A glutamate sits on a helix at one edge of our binding site, offering a partner its negative charge, the short carbon stem of its side chain, and its backbone. It belongs to an acyl-CoA thioester hydrolase from Paracoccaceae, our target, and facing it is a helical minibinder of 89 residues. Every structure and outcome we will discuss comes from computation, and none has been checked by experiment.

Here is the target: MTDRADAAPQGASGQAPGAGAPVFEAAPIRGPELVVPPEWIDYNGHMNVAYYTMAFDKGADHIFDEVLGIGEAYARDHRMGPYVVQQTLHYVGELLEGERFFIEMRLLDHDEKKLHLYMEMKRASDGSLRATTEQLVVNVDLERRRSTPYPDWALARIRALAEAQAGLPRPERAGASVGIRRKG

And here is the starting binder: SVSAYILALFKLFTGDDDKEAEKKFKEFIKLQEKIVKAIKKWRKNGRNEKDRKELQKYQQEQLEIFFQLPPNLKAVFVKVLMEGEKELQ

Predicted complex (target, then binder):
């Protein structure tokens, strides 16, 4: 289906470049490289737990705003925004003061109002996995305080991303439950 | 200060009548302001141990609030941390 057939309202959601969805690669979306500053480190020399969550959100906000168009500018201009209704977080390995890291994002599922995201935090020097998170994110109308469908232009981007990533293998840690792993 | 977006998300989760959540939210914001100031002081004073301990005291108090929150409210409170990070840039 072309933009001419489905993108009739020129001023409604057509702020994307060329009125079309971006072309996504068959790969996780990589966020910016970030660094672990000294203030995130507790007196045991480990990254503070709350800052792992913030580190994921910093990478995710960049992707939402700069890549998908449904982040900070979206909230300002359309009075809608992402609202996390479920989240899990798994710590796999340490990040130390001064280490650089990045977030990779996969869209595992979606509907007209919701995104199921899987994200990995990786150390930049060697690509090793440091943490994972899964989120269920709802598009909310910030003035009415309720969930609402994505605008057509945003949903088109979400669908394009889902299609581009559809052939990737399921992440090994997706759906991982909390529990004590027993030997045997 | 907390942006209109973050406040809207907070009210979406809690409604207008959750006094306990509102108290935690205000306390969390106040602690973040103290943390930002403490980081600036620590950086200015050569990152000495006395100032680091003061910073870590506020961070621990804030973490204690954070652990008491339901998961979706944790996501909202993390936005307060991110606003503080912007002030340190």
């Amino acid at each position: 289906m072309t933009d001419r057939a489905d993108a009739a309202p020129q001023g409604a959601s057509g702020q994307a470049p060329g009125a079309g969805a971006p072309v996504f690669e068959a790969a996780p979306i990589r966020g910016p490289e970030l660094v672990v500053p000294p203030e995130w480190i507790d007196y045991n020399g480990h990254m503070n737990v709350a800052y792992y969550t913030m580190a994921f959100d910093k990478g995710a906000d960049h992707i939402f705003d700069e890549v998908l168009g449904i982040g900070e500018a979206y909230a300002r201009d359309h009075r809608m925004g992402p609202y996390v209704v479920q989240q899990t977080l798994h710590y796999v390995g340490e990040l130390l003061e001064g280490e650089r890291f990045f977030i990779e994002m996969r869209l595992l599922d979606h509907d007209e109002k919701k995104l199921h995201l899987y994200m990995e935090m990786k150390r930049a020097s060697d690509g090793s996995l440091r943490a994972t998170t899964e989120q269920l994110v709802v598009n909310v109308d910030l003035e009415r305080r309720r969930s609402t469908p994505y605008p057509d232009w945003a949903l088109a981007r979400i669908r394009a991303l889902a299609e581009a990533q559809a052939g990737l293998p399921r992440p090994e840690r997706a759906g991982a439950s909390v529990g004590i792993r027993r030997k045997g | 200060s907390v942006s209109a977006y973050i406040l809207a998300l907070f009210k979406l989760f809690t409604g207008d009548d959750d006094k306990e959540a509102e108290k935690k939210f205000k306390e969390f914001i106040k602690l973040q302001e103290k943390i930002v100031k403490a980081i600036k002081k620590w950086r200015k004073n050569g990152r000495n141990e006395k100032d680091r301990k003061e910073l870590q005291k506020y961070q621990q108090e804030q973490l204690e609030i954070f652990f008491q929150l339901p998961p979706n409210l944790k996501a909202v409170f993390v936005k307060v941390l991110m606003e503080g990070e912007k002030e340190l840039q």

That glutamate is target E39, and the binder's second and third helices gather around it. The first helix covers target Y83, V140, L142 and R145. The fourth lies along a target helix carrying M54, D57, K58 and D61. We build each variant on the best design so far, which I call the template, and judge it against that template.

We begin with F to A at position 66, together with M to L at position 82. Predicted affinity is far lower. In the template, binder F66 on the third helix rests against target A50, while binder M82 on the fourth stretches across target M54, D57, K58 and D61. The variant cannot be placed on the target with any confidence, so we have no new contacts to inspect. Losing the ring may leave a hollow, and branched leucine may fit less well than flexible methionine, but we cannot divide the blame. We keep the starting design.

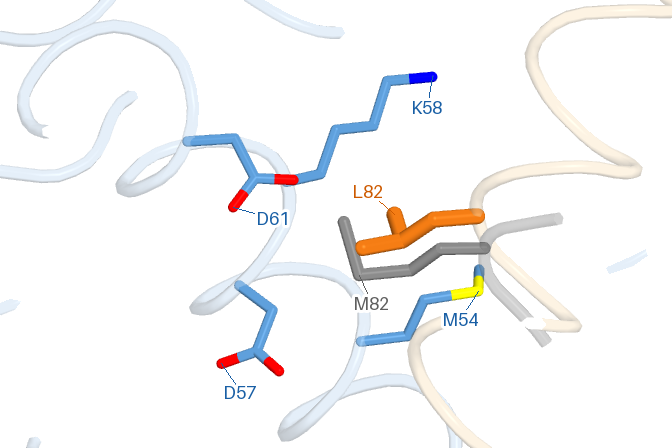
M to L at binder position 82, with the old side chain in gray, the new one in orange, and target M54, D57, K58 and D61 in blue. Throughout, dashed lines are the polar contacts of just the one model drawn; only those that persist from model to model count as bonds in the text.

Next comes L to S at position 81, on the fourth helix, and it ranks worse. Both side chains touch target M54, but a small, polar serine offers methionine much less nonpolar surface than leucine does, which is the likely cost. A new salt bridge between binder E85 and target K58 is apparently too little compensation. Leucine stays.

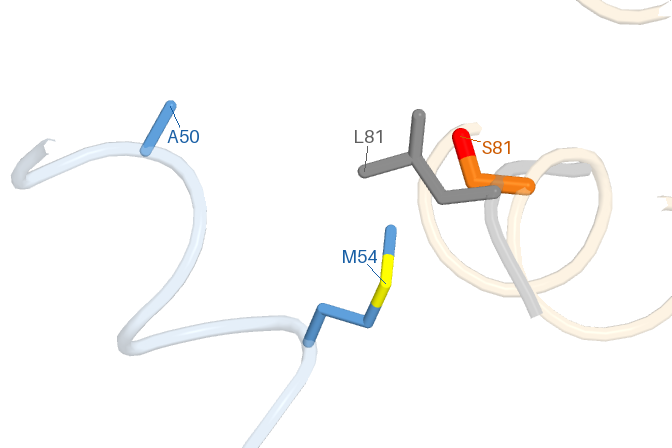
L to S at binder position 81, shown with target A50 and M54.

Now take L to F at position 55 with P to T at position 71. The pair is expected to enhance affinity. On the third helix, leucine only grazes target E39, whereas phenylalanine lies against it, plausibly using the glutamate's carbon stem. On the fourth, proline has no lasting contact, and threonine reaches target Q87. Salt bridges also appear from binder R52 to target E97 and from binder K79 to target D57, while binder M82 loses touch with target D61. Either change could be responsible, and both go into the new template.

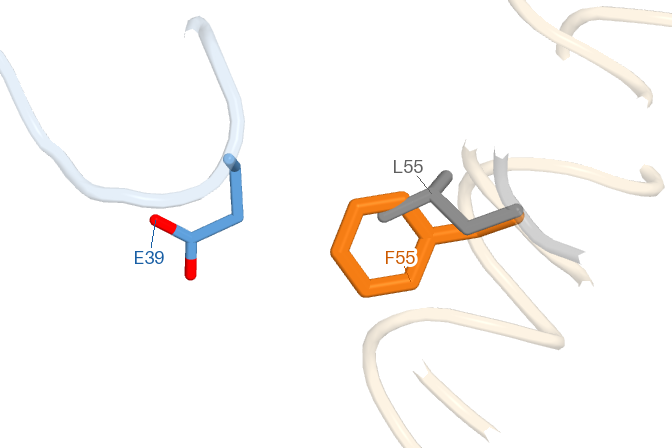
L to F at binder position 55, beside target E39.

With Q to T at position 56 and M to V at position 82, we get a predicted loss. Binder Q56, on the third helix, hydrogen-bonds to the backbone of target I41, and threonine makes no stable contact in its place. Valine keeps the methionine's contact with target D57 but gives up M54 and K58. The bridge to target E97 goes too, as do contacts with target V85 and Q87. Both replacements are shorter and branch close to the backbone, so lost reach is a reasonable explanation at either position. We take neither.

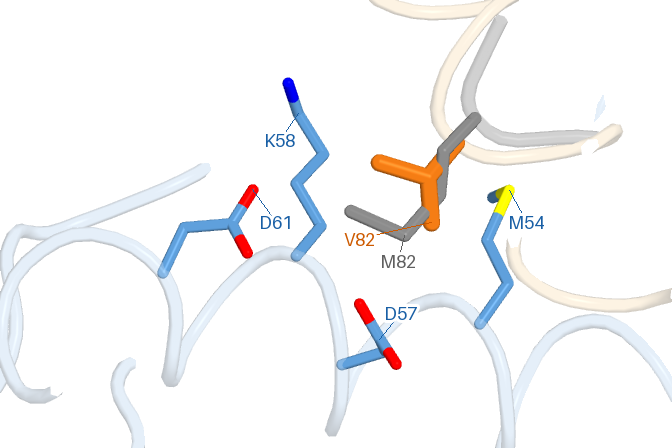
M to V at binder position 82, with target M54, D57, K58 and D61.

Changing Q to S at position 59 ranks far worse. From the third helix, binder Q59 hydrogen-bonds to both the backbone of target E39 and target Y51. Serine keeps only the bond to Y51, presumably because it is too short to span the gap. The effects spread: binder W42 comes away from target E39, and on the first helix, binder Y5 and L9 lose their hold on target P82 and Y83, respectively. This suggests that the glutamine helps seat the whole binder, and it remains in the template.

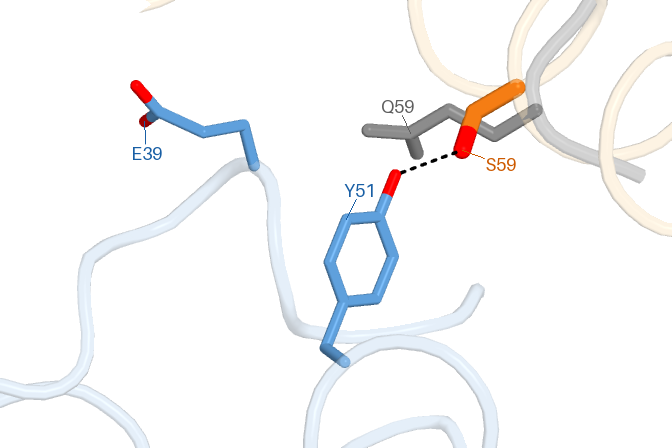
Q to S at binder position 59, near target E39 and Y51.

What about M to E at position 82? Predicted affinity is about the same. Glutamate still lies against target M54 and D57, although it loses K58 and brings a negative charge close to the target's acidic D57 and D61. Its flexible stem may stand in for methionine well enough to offset the repulsion we would expect. With no advantage to the change, we keep methionine.

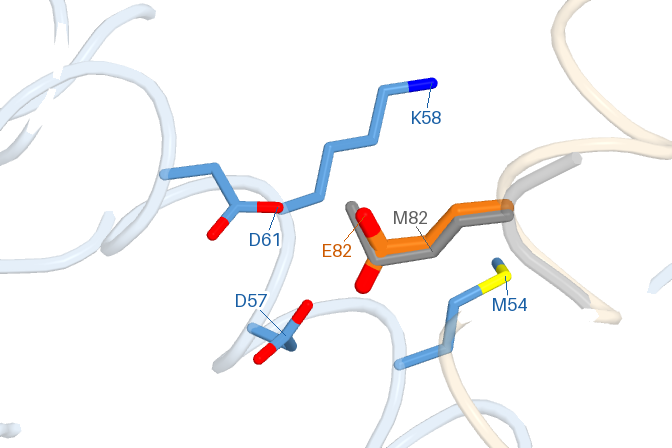
M to E at binder position 82, among target M54, D57, K58 and D61.

R to K at position 52, on the third helix, leaves the ranking essentially unchanged. In the template, this arginine hydrogen-bonds to the backbone of target P38 and forms a salt bridge with target E97. Lysine holds on to neither, so those attractive-looking interactions seem to contribute little, perhaps because water competes well for them. The template is unaltered.

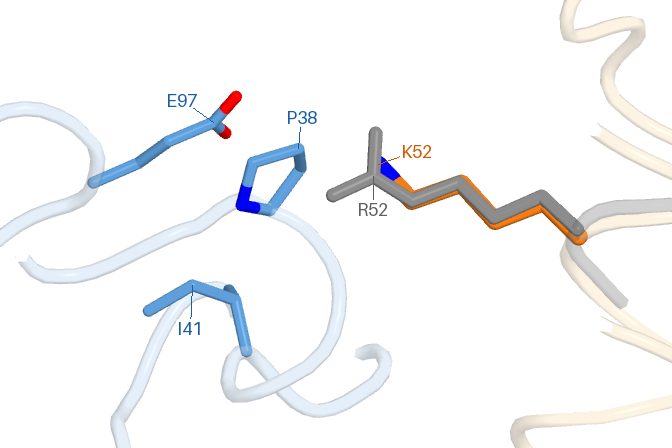
R to K at binder position 52, with target P38, I41 and E97.

For Q to F at position 59, the result is a large predicted loss. A phenyl ring cannot supply the glutamine's hydrogen bonds to the target's E39 backbone and Y51, and it needs more room. No reliable bound arrangement emerges for this variant, so that explanation rests on chemistry alone. We stay with glutamine.

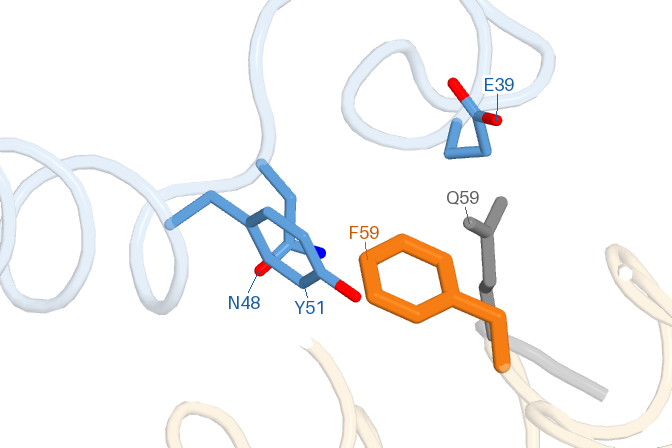
Q to F at binder position 59, shown with target E39, N48 and Y51.

Q to H at position 59 is expected to reduce affinity. Histidine hydrogen-bonds to target Y51 and leans against it, but the bond to the target's E39 backbone is missing. Nearby, binder Q56 gains contact with target Y43, and binder R52 lets go of target P38. The penalty is smaller than with serine or phenylalanine, possibly because histidine both fills space and remains polar. Still, only glutamine links E39 with Y51, and we retain it.

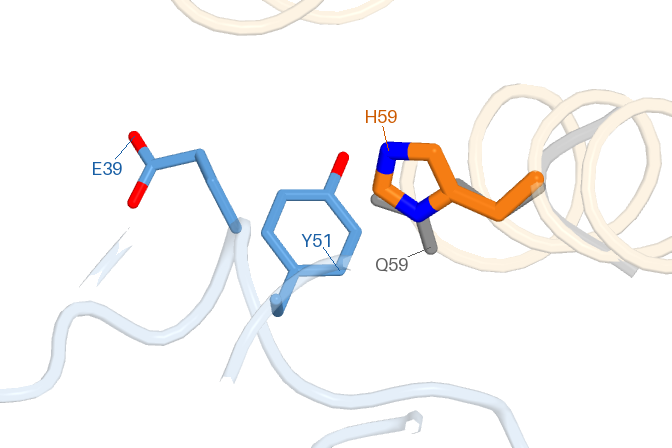
Q to H at binder position 59, beside target E39 and Y51.

On the second helix, R to K at position 43 gives lower predicted affinity. Both residues form a salt bridge with target E39, so the direct contact does not explain the result. What disappears is the contact of binder W42 with that glutamate, along with the bridge from binder K79 to target D57, and binder E85 now sits near the like charge of target E39. Arginine's broad, flat tip may organize this neighborhood better than lysine can. Arginine keeps its place.

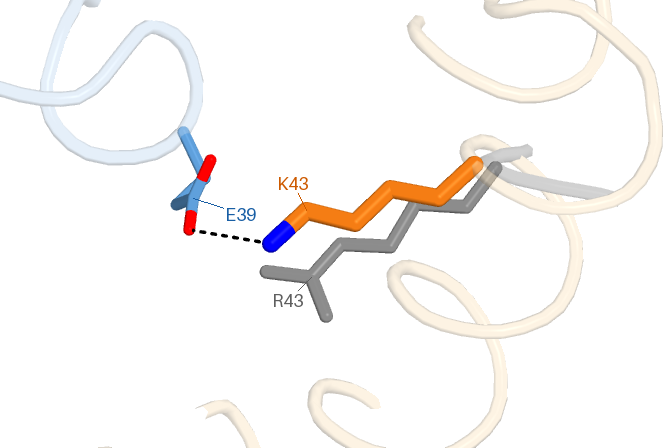
R to K at binder position 43, facing target E39.

Over on the first helix, F to A at position 13 ranks better. Alanine still touches target Y83, as phenylalanine does, and that tyrosine now also hydrogen-bonds with binder N72. One reading is that the large ring crowds the tyrosine, and removing it lets the fourth helix make a better approach. This change comes alone, so we can credit it, and A13 joins the template.

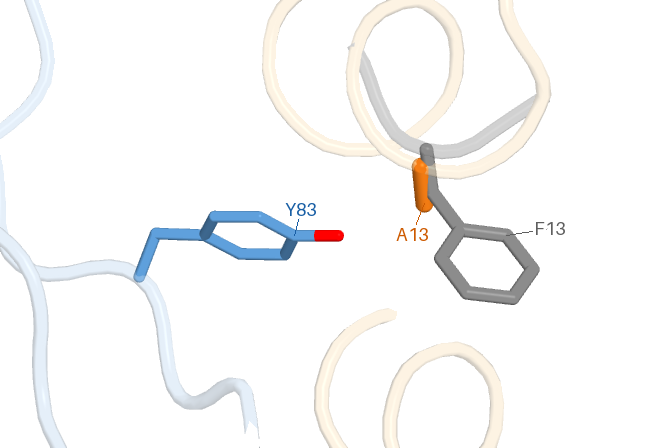
F to A at binder position 13, next to target Y83.

Then we have F to V at position 67 with K to Q at position 74, and predicted affinity is higher. On the third helix, phenylalanine sits against target V49, which valine merely brushes. On the fourth, lysine has no persistent contact, and glutamine only skims target Q87. These contacts hardly account for the result, but their neighbors may: binder F66 gains contact with target T53, and binder T71 forms hydrogen bonds with target Q87 that involve the backbone of each. Less bulk or less charge might let the binder settle, and we cannot tell which. Both changes carry forward.

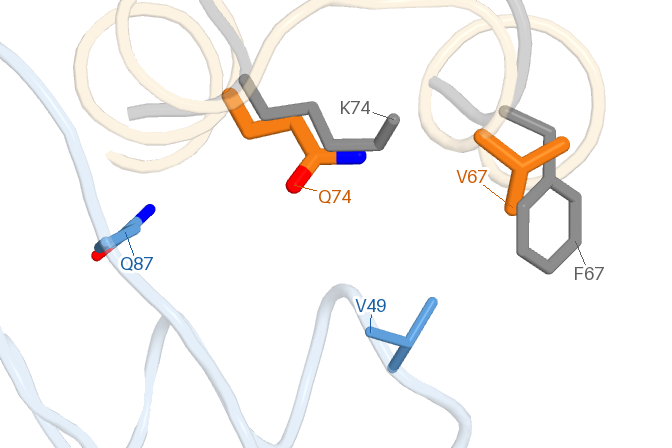
F to V at binder position 67 and K to Q at position 74, with target V49 and Q87.

On this updated template, M to E at position 82 brings neither a clear predicted gain nor a loss. Glutamate retains the methionine's contacts with target M54, D57 and K58, again close to the negative charges of D57 and D61. Binder V78 slips off target D57, and binder E85 loses a bridge to target K58. So glutamate is tolerated in two backgrounds without helping in either, and methionine stays.

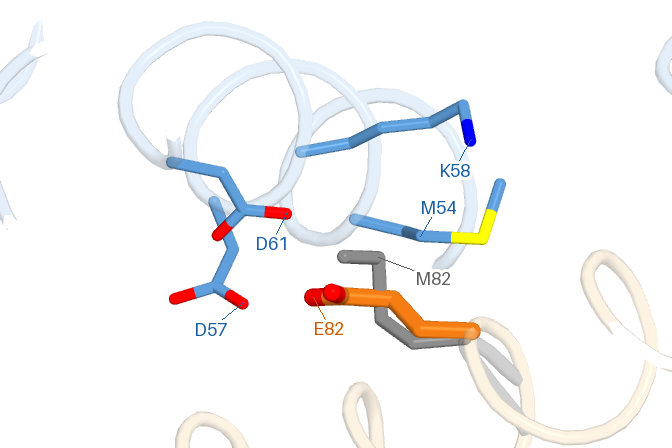
M to E at binder position 82, alongside target M54, D57, K58 and D61.

In the loop after the first helix, D to K at position 16 ranks about level with the template. Aspartate forms a salt bridge with target R145, whereas lysine scarcely meets it, and the bridge from binder E85 to target K58 is also lost. A flexible lysine in a loop can probably turn toward water, which would make the charge reversal cheap. We leave aspartate in place.

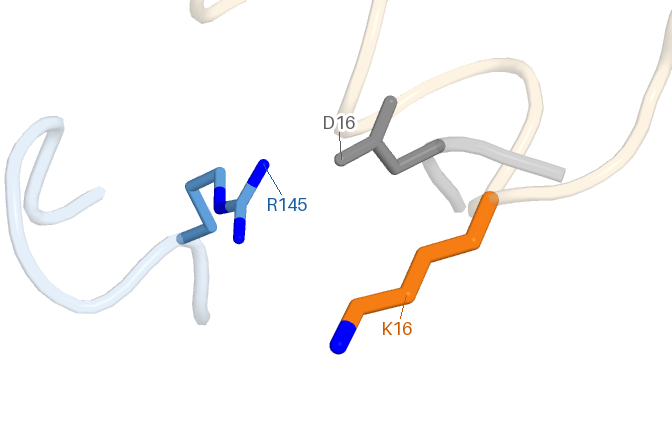
D to K at binder position 16, near target R145.

R to H at position 47, in the loop between the second and third helices, has no appreciable effect on predicted affinity. Arginine makes only glancing contact with target P38 and E39, and histidine makes none that lasts. There seems to be little here to lose, and the change is not adopted.

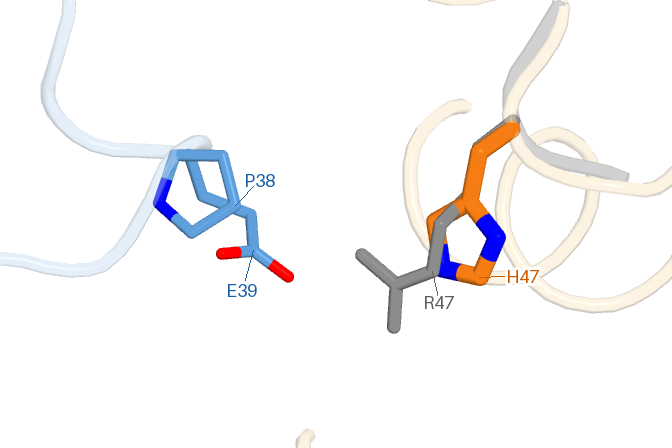
R to H at binder position 47, with target P38 and E39.

The best design of the series therefore carries A13, F55, V67, T71 and Q74. It ranks far better than the start, and its interface is modelled with confidence.

Its sequence is: SVSAYILALFKLATGDDDKEAEKKFKEFIKLQEKIVKAIKKWRKNGRNEKDRKEFQKYQQEQLEIFVQLPTNLQAVFVKVLMEGEKELQ

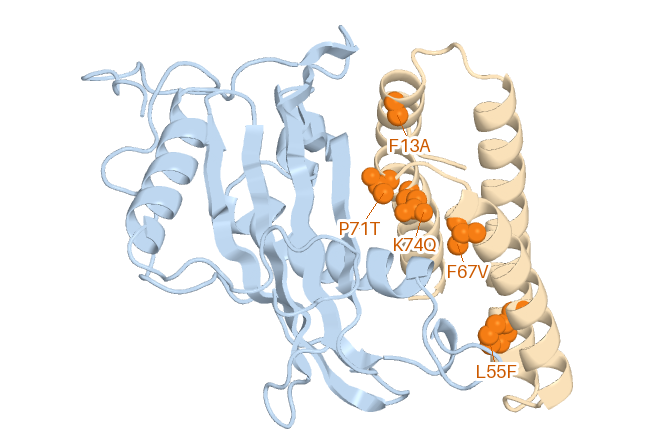
The whole final complex, with the target in pale blue, the binder in pale orange, and the side chains that differ from the start as orange spheres.

So what does this target want from a binder? Around target E39, the predictions most clearly favor glutamine at binder position 59, linking that residue's backbone to target Y51, and arginine at position 43 to meet its charge. Binder I39, W42 and F55 supply nonpolar cover, and Q56 reaches the backbone of target I41. Around target A50 and M54, they favor a hydrophobic leucine at position 81, and probably an aromatic ring at 66 and a long, unbranched side chain at 82. Along the target strand from Y83 to Q87, they favor a small alanine at position 13, with binder T71 and N72 making hydrogen bonds and V67 and Q74 nearby. Remember that positions 55, 56, 66, 67, 71 and 74 are only ever changed in pairs, and the roles of 39, 42 and 72 are read from contacts alone.

The predictions argue against serine, histidine or phenylalanine at position 59, lysine at 43, serine at 81 and a bulky phenylalanine at 13, and they are indifferent to the changes tried at 16, 47 and 52. On the whole, they favor side chains of the appropriate reach and size more consistently than they favor an extra salt bridge.